The target was a bacterial oxidized purine nucleoside triphosphate hydrolase: MKIDWERWVPKDRAVLTFIRCAGRLLLIVKKRGLGQGKVNAPGGRIEASETPEQAAVRETREEVGLTPAGLRAAGCLDFAFADGYSLSCRVFTADGFSGVLTETDEAAPFWCAETDIPYDRMWADDRLWIPLMLDGKGFEGRFIFDGDRMLWHRLTITRQ

The starting binder was a nanobody (VHH): QVQLQESGGGLVQAGGSLRLSCAASGSLSRILITGWYRQAPGKEREFVAGISRSGITNYADSVKGRFTISRDNDTVYLQMNSLKPEDTAVYYCAAGNSRHRFDDDQAEYWGQGTQVTVSS

In silico complex, binder last:
């Protein structure tokens, strides 16, 4: 499978938001579906009328009940899938928040030490770029997946 | 156009073991995650275990340490050890086309179910 990344256009656009507090990340455990138990950050697709930053705030409120503060763009992840679907994801960090942490029917939030991230329960790319994010580096990732199986990747540091 | 067929159910005494099998046929490339649900009389269907294409497994808390899901090509297995009467249910194989982190992973395909009965 070969992708012309120069002319690549994603079918959908999405966000991920990592709230960092006192050496910990806010993560979620998926509660429903065949893949329940998988770990991710708050996130979701960007709606037609939203900026990426607006989507990051909305998705974080919906999933964990918090409003993130001090949003910073950390990187971009481009995903091509074997079935022809595609997605471009903007990654944000937040250095604060307001609101009351809330469990929903879809997700159970938890604070995770940045030194003990459960990569084995997360999507295969996360172990490649999350360390860069935590080290304050900017990044661009390009990935080819078959389901949750990573077939190929290229990761570029865009800001030291 | 995916068909799922369960087998291996039956009657077993508490503390015993059973191994369920789920054979898939049809458009197998559409099967990116496979798993098991169960439904006891008068209760809602509940998730038991799942296995992704890359081999990542997940389990309901009620079965962790006792049940093991595995896959060999197009067949998914559920090894059930240390069975309890509360494990009595119809067990359904289910499969879906979950391709990215924002999919809801809903089951698209279901088997007919196989009865597991655990006597005290």
């Amino acid at each position: 499978m070969k992708i012309d990344w120069e002319r690549w256009v994603p079918k959908d656009r999405a966000v991920l938001t990592f709230i960092r507090c006192a050496g910990r990340l806010l993560l979620i455990v998926k509660k429903r579906g065949l893949g329940q138990g998988k770990v991710n950050a708050p996130g979701g697709r960007i709606e037609a009328s939203e900026t990426p930053e607006q989507a990051a705030v909305r998705e974080t409120r919906e999933e964990v009940g918090l409003t993130p503060a001090g949003l910073r763009a950390a990187g971009c992840l481009d995903f091509a899938f074997a079935d022809g679907y595609s997605l471009s994801c903007r990654v944000f960090t937040a250095d604060g928040f307001s609101g009351v942490l809330t469990e929903t029917d879809e997700a159970a939030p938890f604070w995770c030490a940045e030194t003990d991230i459960p990569y084995d329960r997360m999507w295969a790319d996360d172990r490649l770029w999350i360390p860069l994010m935590l080290d304050g580096k900017g990044f661009e990732g390009r990935f080819i997946f078959d389901g949750d199986r990573m077939l190929w990747h290229r990761l570029t540091i865009t800001r030291q | 156009q995916v068909q799922l067929q369960e087998s291996g159910g039956g009657l077993v005494q508490a503390g015993g073991s059973l191994r369920l099998s789920c054979a898939a046929s049809g458009s197998l490339s559409r099967i990116l995650i496979t798993g098991w649900y169960r439904q006891a009389p008068g209760k809602e269907r509940e998730f038991v275990a799942g296995i992704s294409r890359s081999g990542i497994t997940n389990y309901a808390d009620s079965v962790k340490g006792r049940f093991t899901i595995s896959r060999d090509n197009d067949t998914v297995y559920l090894q059930m050890n240390s069975l309890k009467p509360e494990d009595t249910a119809v067990y359904y194989c289910a499969a879906g086309n979950s391709r990215h982190r924002f999919d809801d992973d809903q089951a698209e395909y279901w088997g007919q179910g196989t009865q597991v009965t655990v006597s005290s």

The site spanned the target's loop around L34, a pocket including L16, N40 and D125, and a patch from D146 to R149. Numbering is sequential along each chain, with no antibody scheme. Every structure and effect here came from computational prediction, not measurement.

## Step 1: G35I

The predicted binding outlook for G35I was strongly negative. Binder G35, in CDR1, had only grazed target L34, and the variant could not be placed reliably. A branched side chain may not have fitted there.

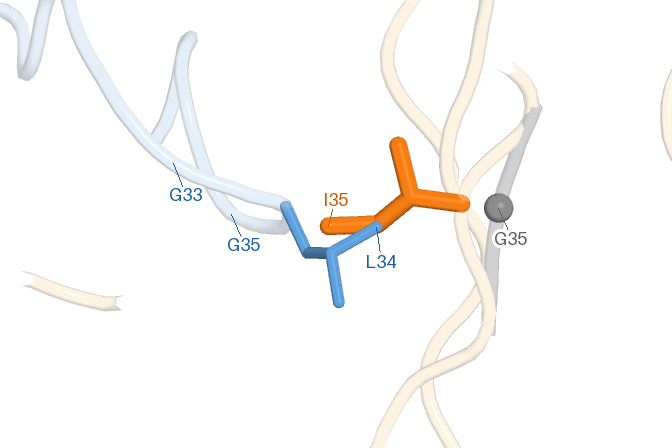
G35I laid onto the earlier pose near target G33, L34 and G35, with the old residue gray, the new orange and the target blue. In every panel, a dashed line is a polar contact in that particular model; the description keeps to bonds found in a majority of the models.

## Step 2: I31N/I33A

One would expect I31N/I33A to bind more weakly than the running best. In CDR1, N31 only brushed target D146, while A33 still packed on target L34. Binder D105 lost its salt bridge to target K30. Alanine may have covered the leucine less well, but neither edit was tested alone.

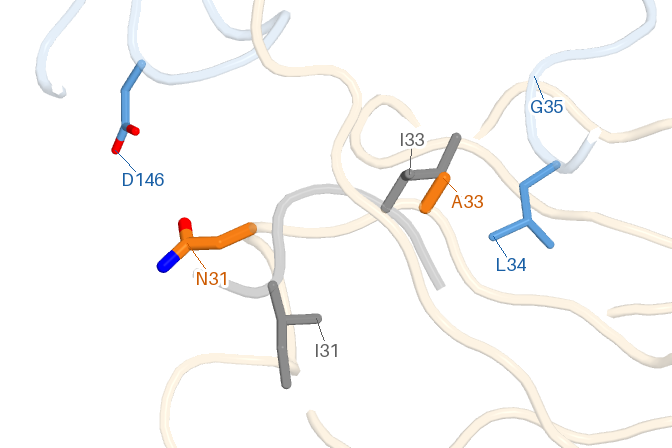
I31N/I33A with target L34, G35 and D146.

## Step 3: T34F

In this model, T34F left binding about the same. Both side chains at this CDR1 position made only glancing contact with target L34, so the ring apparently had little to add.

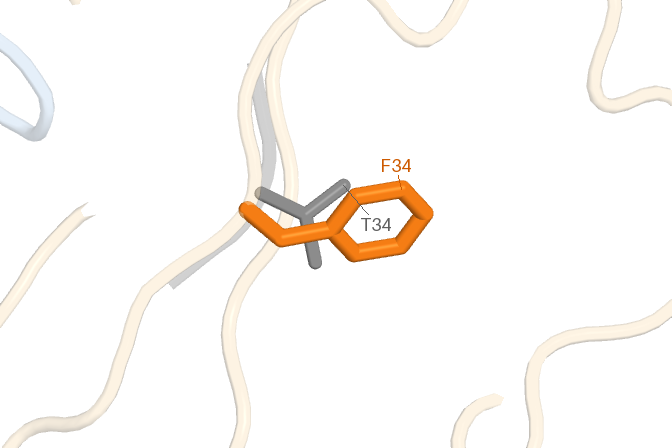
T34F, with no target residue close enough to draw.

## Step 4: S52N/D105E

Against the running best, S52N/D105E lowered predicted affinity. In CDR2, N52 kept the hydrogen bond to target D148, but binder S54 lost its backbone bond to that residue. In CDR3, the longer E105 still held the target's L34 loop but lost the salt bridge to target K30. Either loss could have mattered.

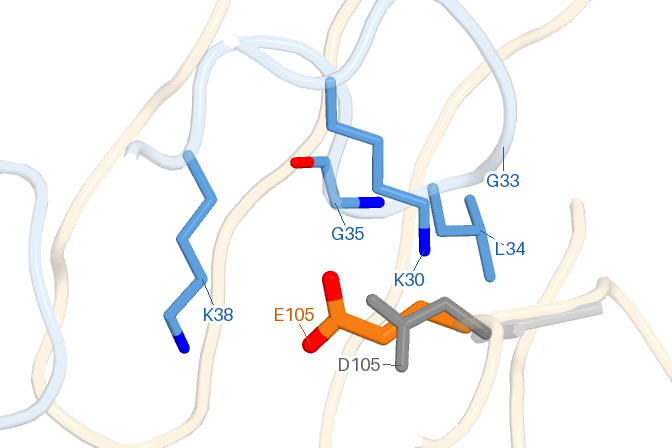
D105E with target K30, L34 and G35.

## Step 5: I31N/N97Y

Versus the running best, I31N/N97Y was predicted to be the stronger binder. Binder I31 had lacked a steady contact, whereas N31 hydrogen-bonded to the backbone of target G147. In CDR3, N97 had skimmed target D83, and Y97 made no lasting contact. The new bond may have helped, though I31N had also been part of step 2's weaker pair. Both edits were carried forward.

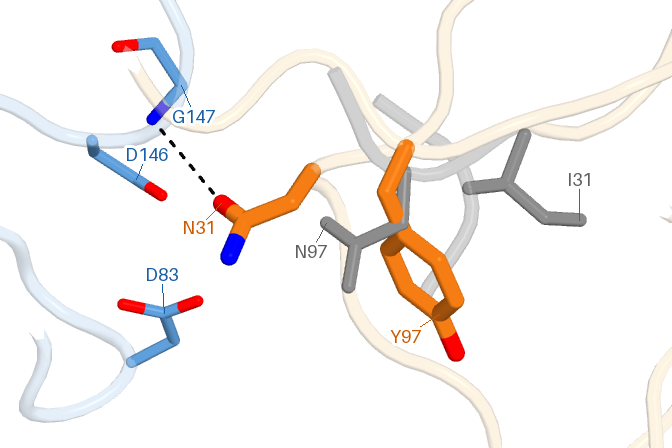
I31N/N97Y with target D83, D146 and G147, the old binder laid onto the new pose.

## Step 6: A94I/D103Q

Once A94I/D103Q was introduced, the binder was predicted to be far weaker, with no trustworthy pose. At the base of CDR3, A94 had lightly touched target L34, while binder D103 had hydrogen-bonded through its backbone to target K30. Added bulk or lost charge could have been responsible.

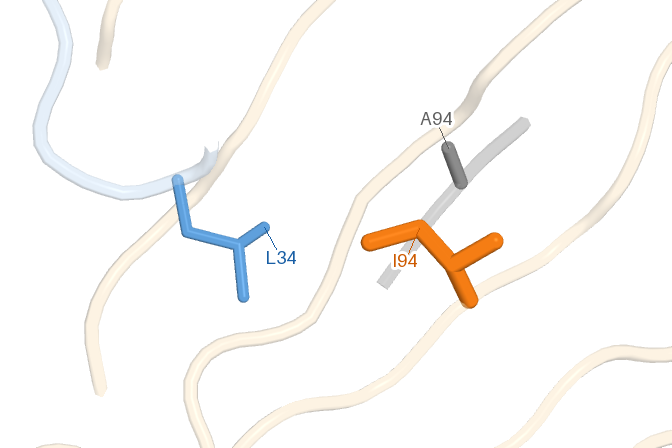
A94I with target L34.

## Step 7: H100M

The computed outlook for H100M was sharply negative. CDR3's H100 had hydrogen-bonded to target R45 and packed on target F81 and Y85. Methionine packed on target Y85 and L87 but lost the bond, and a new salt bridge from binder D103 to target R45 did not compensate. This spot seemed to suit a ring that could also hydrogen-bond.

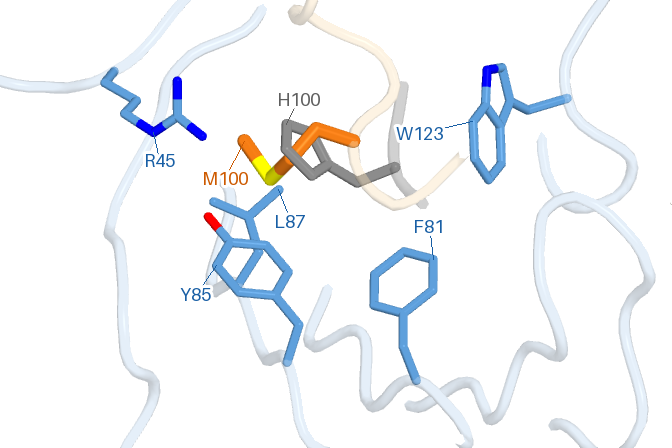
H100M with target R45, F81, Y85 and L87.

## Step 8: R53S

R53S would be expected to bind more tightly than the running best. This CDR2 edit traded a salt bridge with target D146 for a hydrogen bond to target D148. Target R149 lay nearby, so a small neutral side chain may have avoided repulsion. The edit was kept.

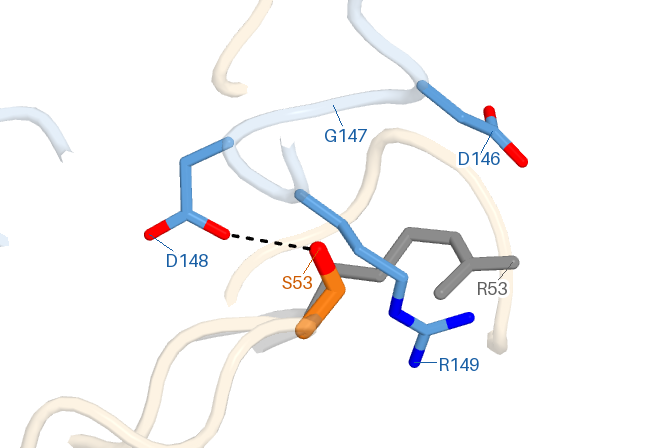
R53S with target D146, D148 and R149.

## Step 9: I56F/Q106E

In the model, I56F/Q106E made the nanobody better at binding. In CDR2, I56 had only skirted the target, whereas F56 packed on target G37, K38 and R121. Binder N58 also gained a hydrogen bond to target R121. CDR3 position 106 had no steady contact before or after. An aromatic ring suits long basic side chains, making F56 the likelier contributor, though it was not isolated. Both edits were kept.

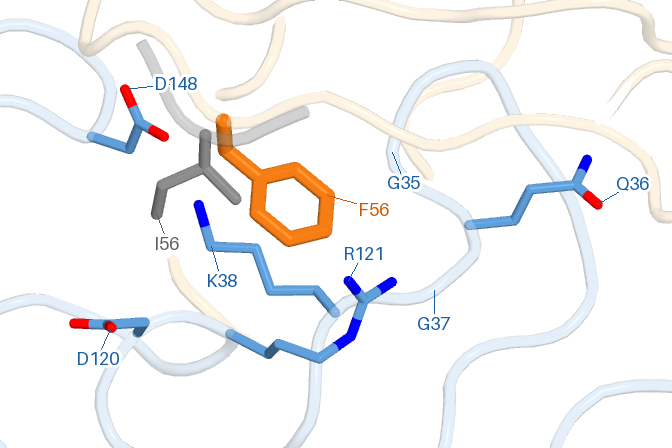
I56F with target G37, K38 and R121.

## Step 10: R101K

With the running best as the baseline, R101K reduced computed affinity. At this CDR3 position, lysine kept the salt bridges to target D125 and D126 and the packing on target W123, but lost the hydrogen bond to target N40 and the packing on target L16. Charge alone apparently could not replace arginine's broad, hydrogen-bonding tip.

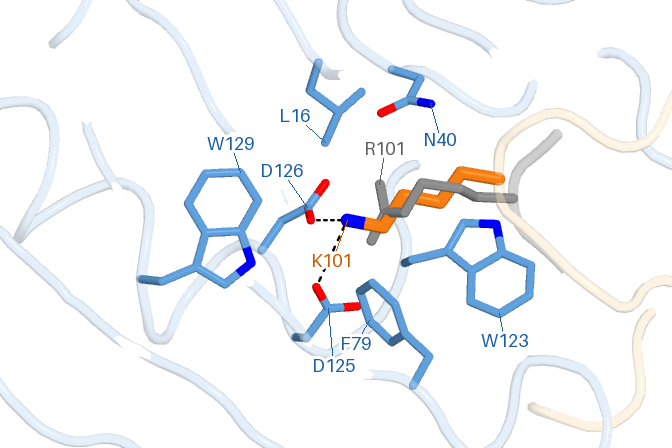
R101K with target L16, N40, W123, D125 and D126.

## Step 11: I33E/S53R

I33E/S53R was probably a weaker binder than the running best, by prediction. Binder E33 put a charge against the hydrophobic target L34, which binder F47 stopped packing on. Binder S53 had by now only grazed the target; R53 regained the salt bridge to target D146 but sat near the like-charged target R149. That agreed with step 8, although either edit could have hurt.

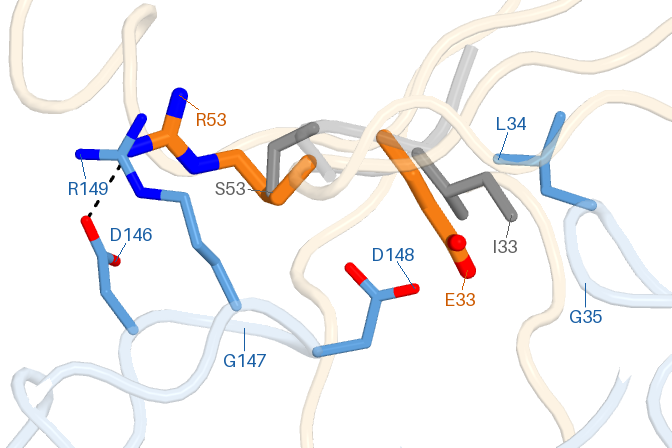
I33E/S53R with target L34, D146 and R149.

## Step 12: S98D/F102K

With S98D/F102K in CDR3, modelled binding became weaker. Binder F102 had packed on target A14, L16, G43, G44 and L87, and lysine gave up that largely nonpolar pocket to lie against target E63. Binder S98 had made only faint contacts; D98 packed on target W123 but approached the like-charged target D148. Both changes plausibly carried a cost.

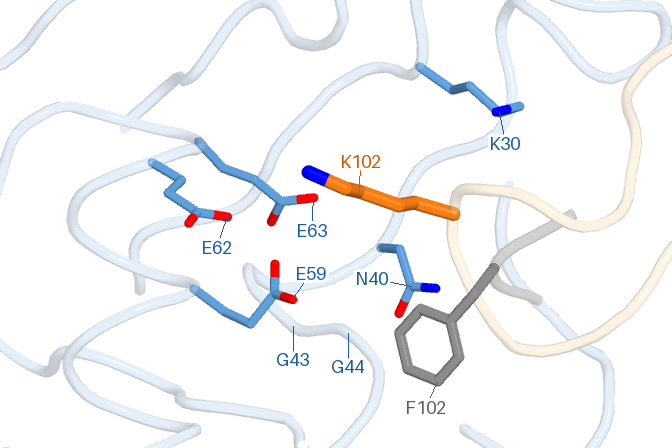
F102K with target G43, G44 and E63.

## Step 13: S54T/R101G

The predicted outlook for S54T/R101G was very poor. Binder T54 preserved serine's contacts with target D148 and R149. Binder G101 lost the salt bridges, hydrogen bond and packing that arginine had supplied, so the emptied pocket was the likelier cause.

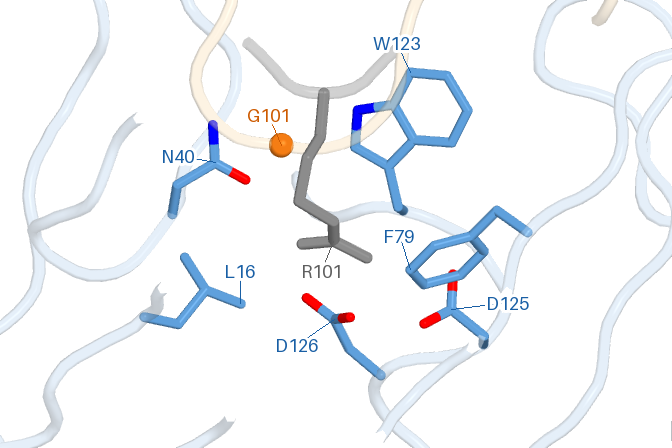
R101G with target N40, W123, D125 and D126.

## Step 14: R101Y

One would expect R101Y to bind far more weakly than the running best. Tyrosine hydrogen-bonded to target D125 and D126 and packed on target N40 and F79, but could form no salt bridges. Since lysine had cost less than tyrosine or the glycine pair, positive charge seemed important here.

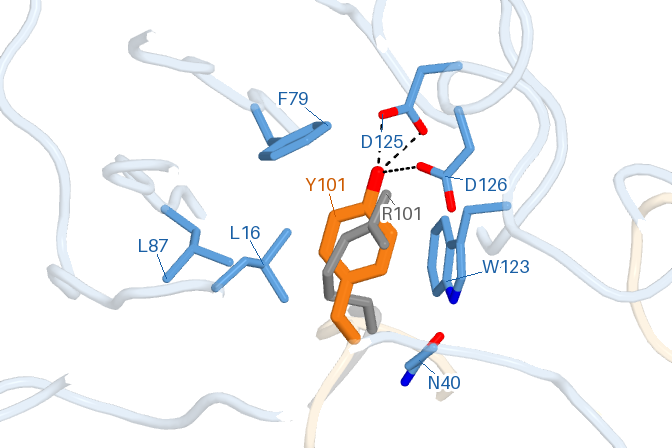
R101Y with target N40, F79, D125 and D126.

## Step 15: R30Y/A94Y

In this model, R30Y/A94Y left the binder much worse at binding. In CDR1, Y30 kept arginine's packing on target D146 and added a hydrogen bond. Binder Y94 packed on target L34, but framework residues Y37 and F47 lost their hold on that leucine. As in step 6, bulk at position 94 was a suspect, though never tested alone.

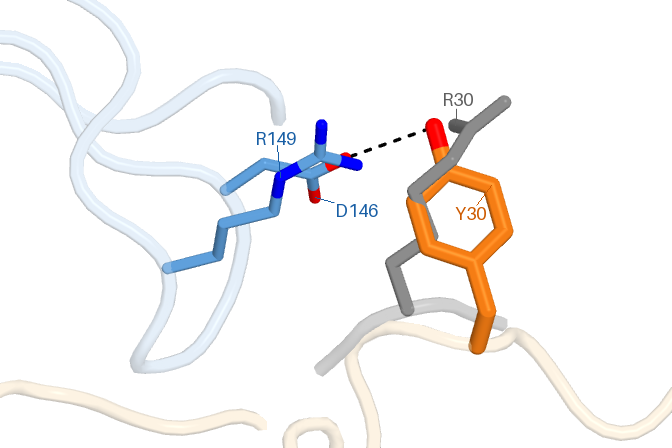
R30Y with target D146 and R149.

## What the target wants

The best design came from step 9 and carried I31N/R53S/I56F/N97Y/Q106E. It had a confidently modelled interface, with binder N31 now hydrogen-bonded to target D83, and was predicted to bind far better than the start.

Its sequence was: QVQLQESGGGLVQAGGSLRLSCAASGSLSRNLITGWYRQAPGKEREFVAGISSSGFTNYADSVKGRFTISRDNDTVYLQMNSLKPEDTAVYYCAAGYSRHRFDDDEAEYWGQGTQVTVSS

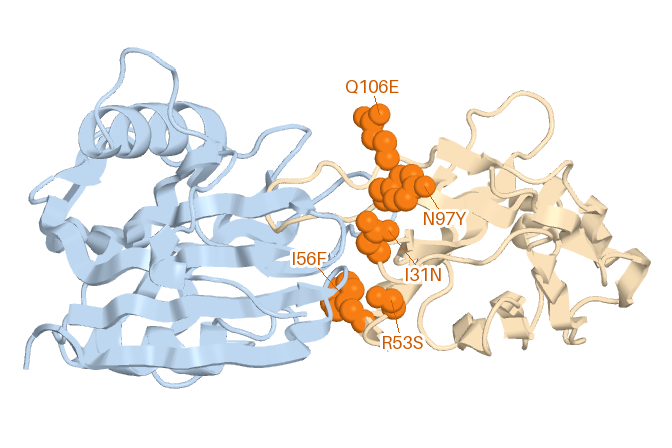
The final complex, with the target pale blue, the binder pale orange and changed side chains as orange spheres.

The predictions favored an intact CDR3 core: histidine at 100 against target R45, F81 and Y85, and arginine at 101 reaching target N40, D125 and D126. Paired edits also pointed to phenylalanine at 102 in the nonpolar pocket and aspartate at 105 beside target K30.

In CDR2, they favored small polar residues at 52 to 54 around target D148, and probably an aromatic at 56 against target K38 and R121. Target L34 appeared to want a hydrophobic cradle of binder I33, Y37 and F47. The things to avoid were bulk at binder position 35 and perhaps 94, charge on nonpolar surfaces, and like charges near target D148 or R149.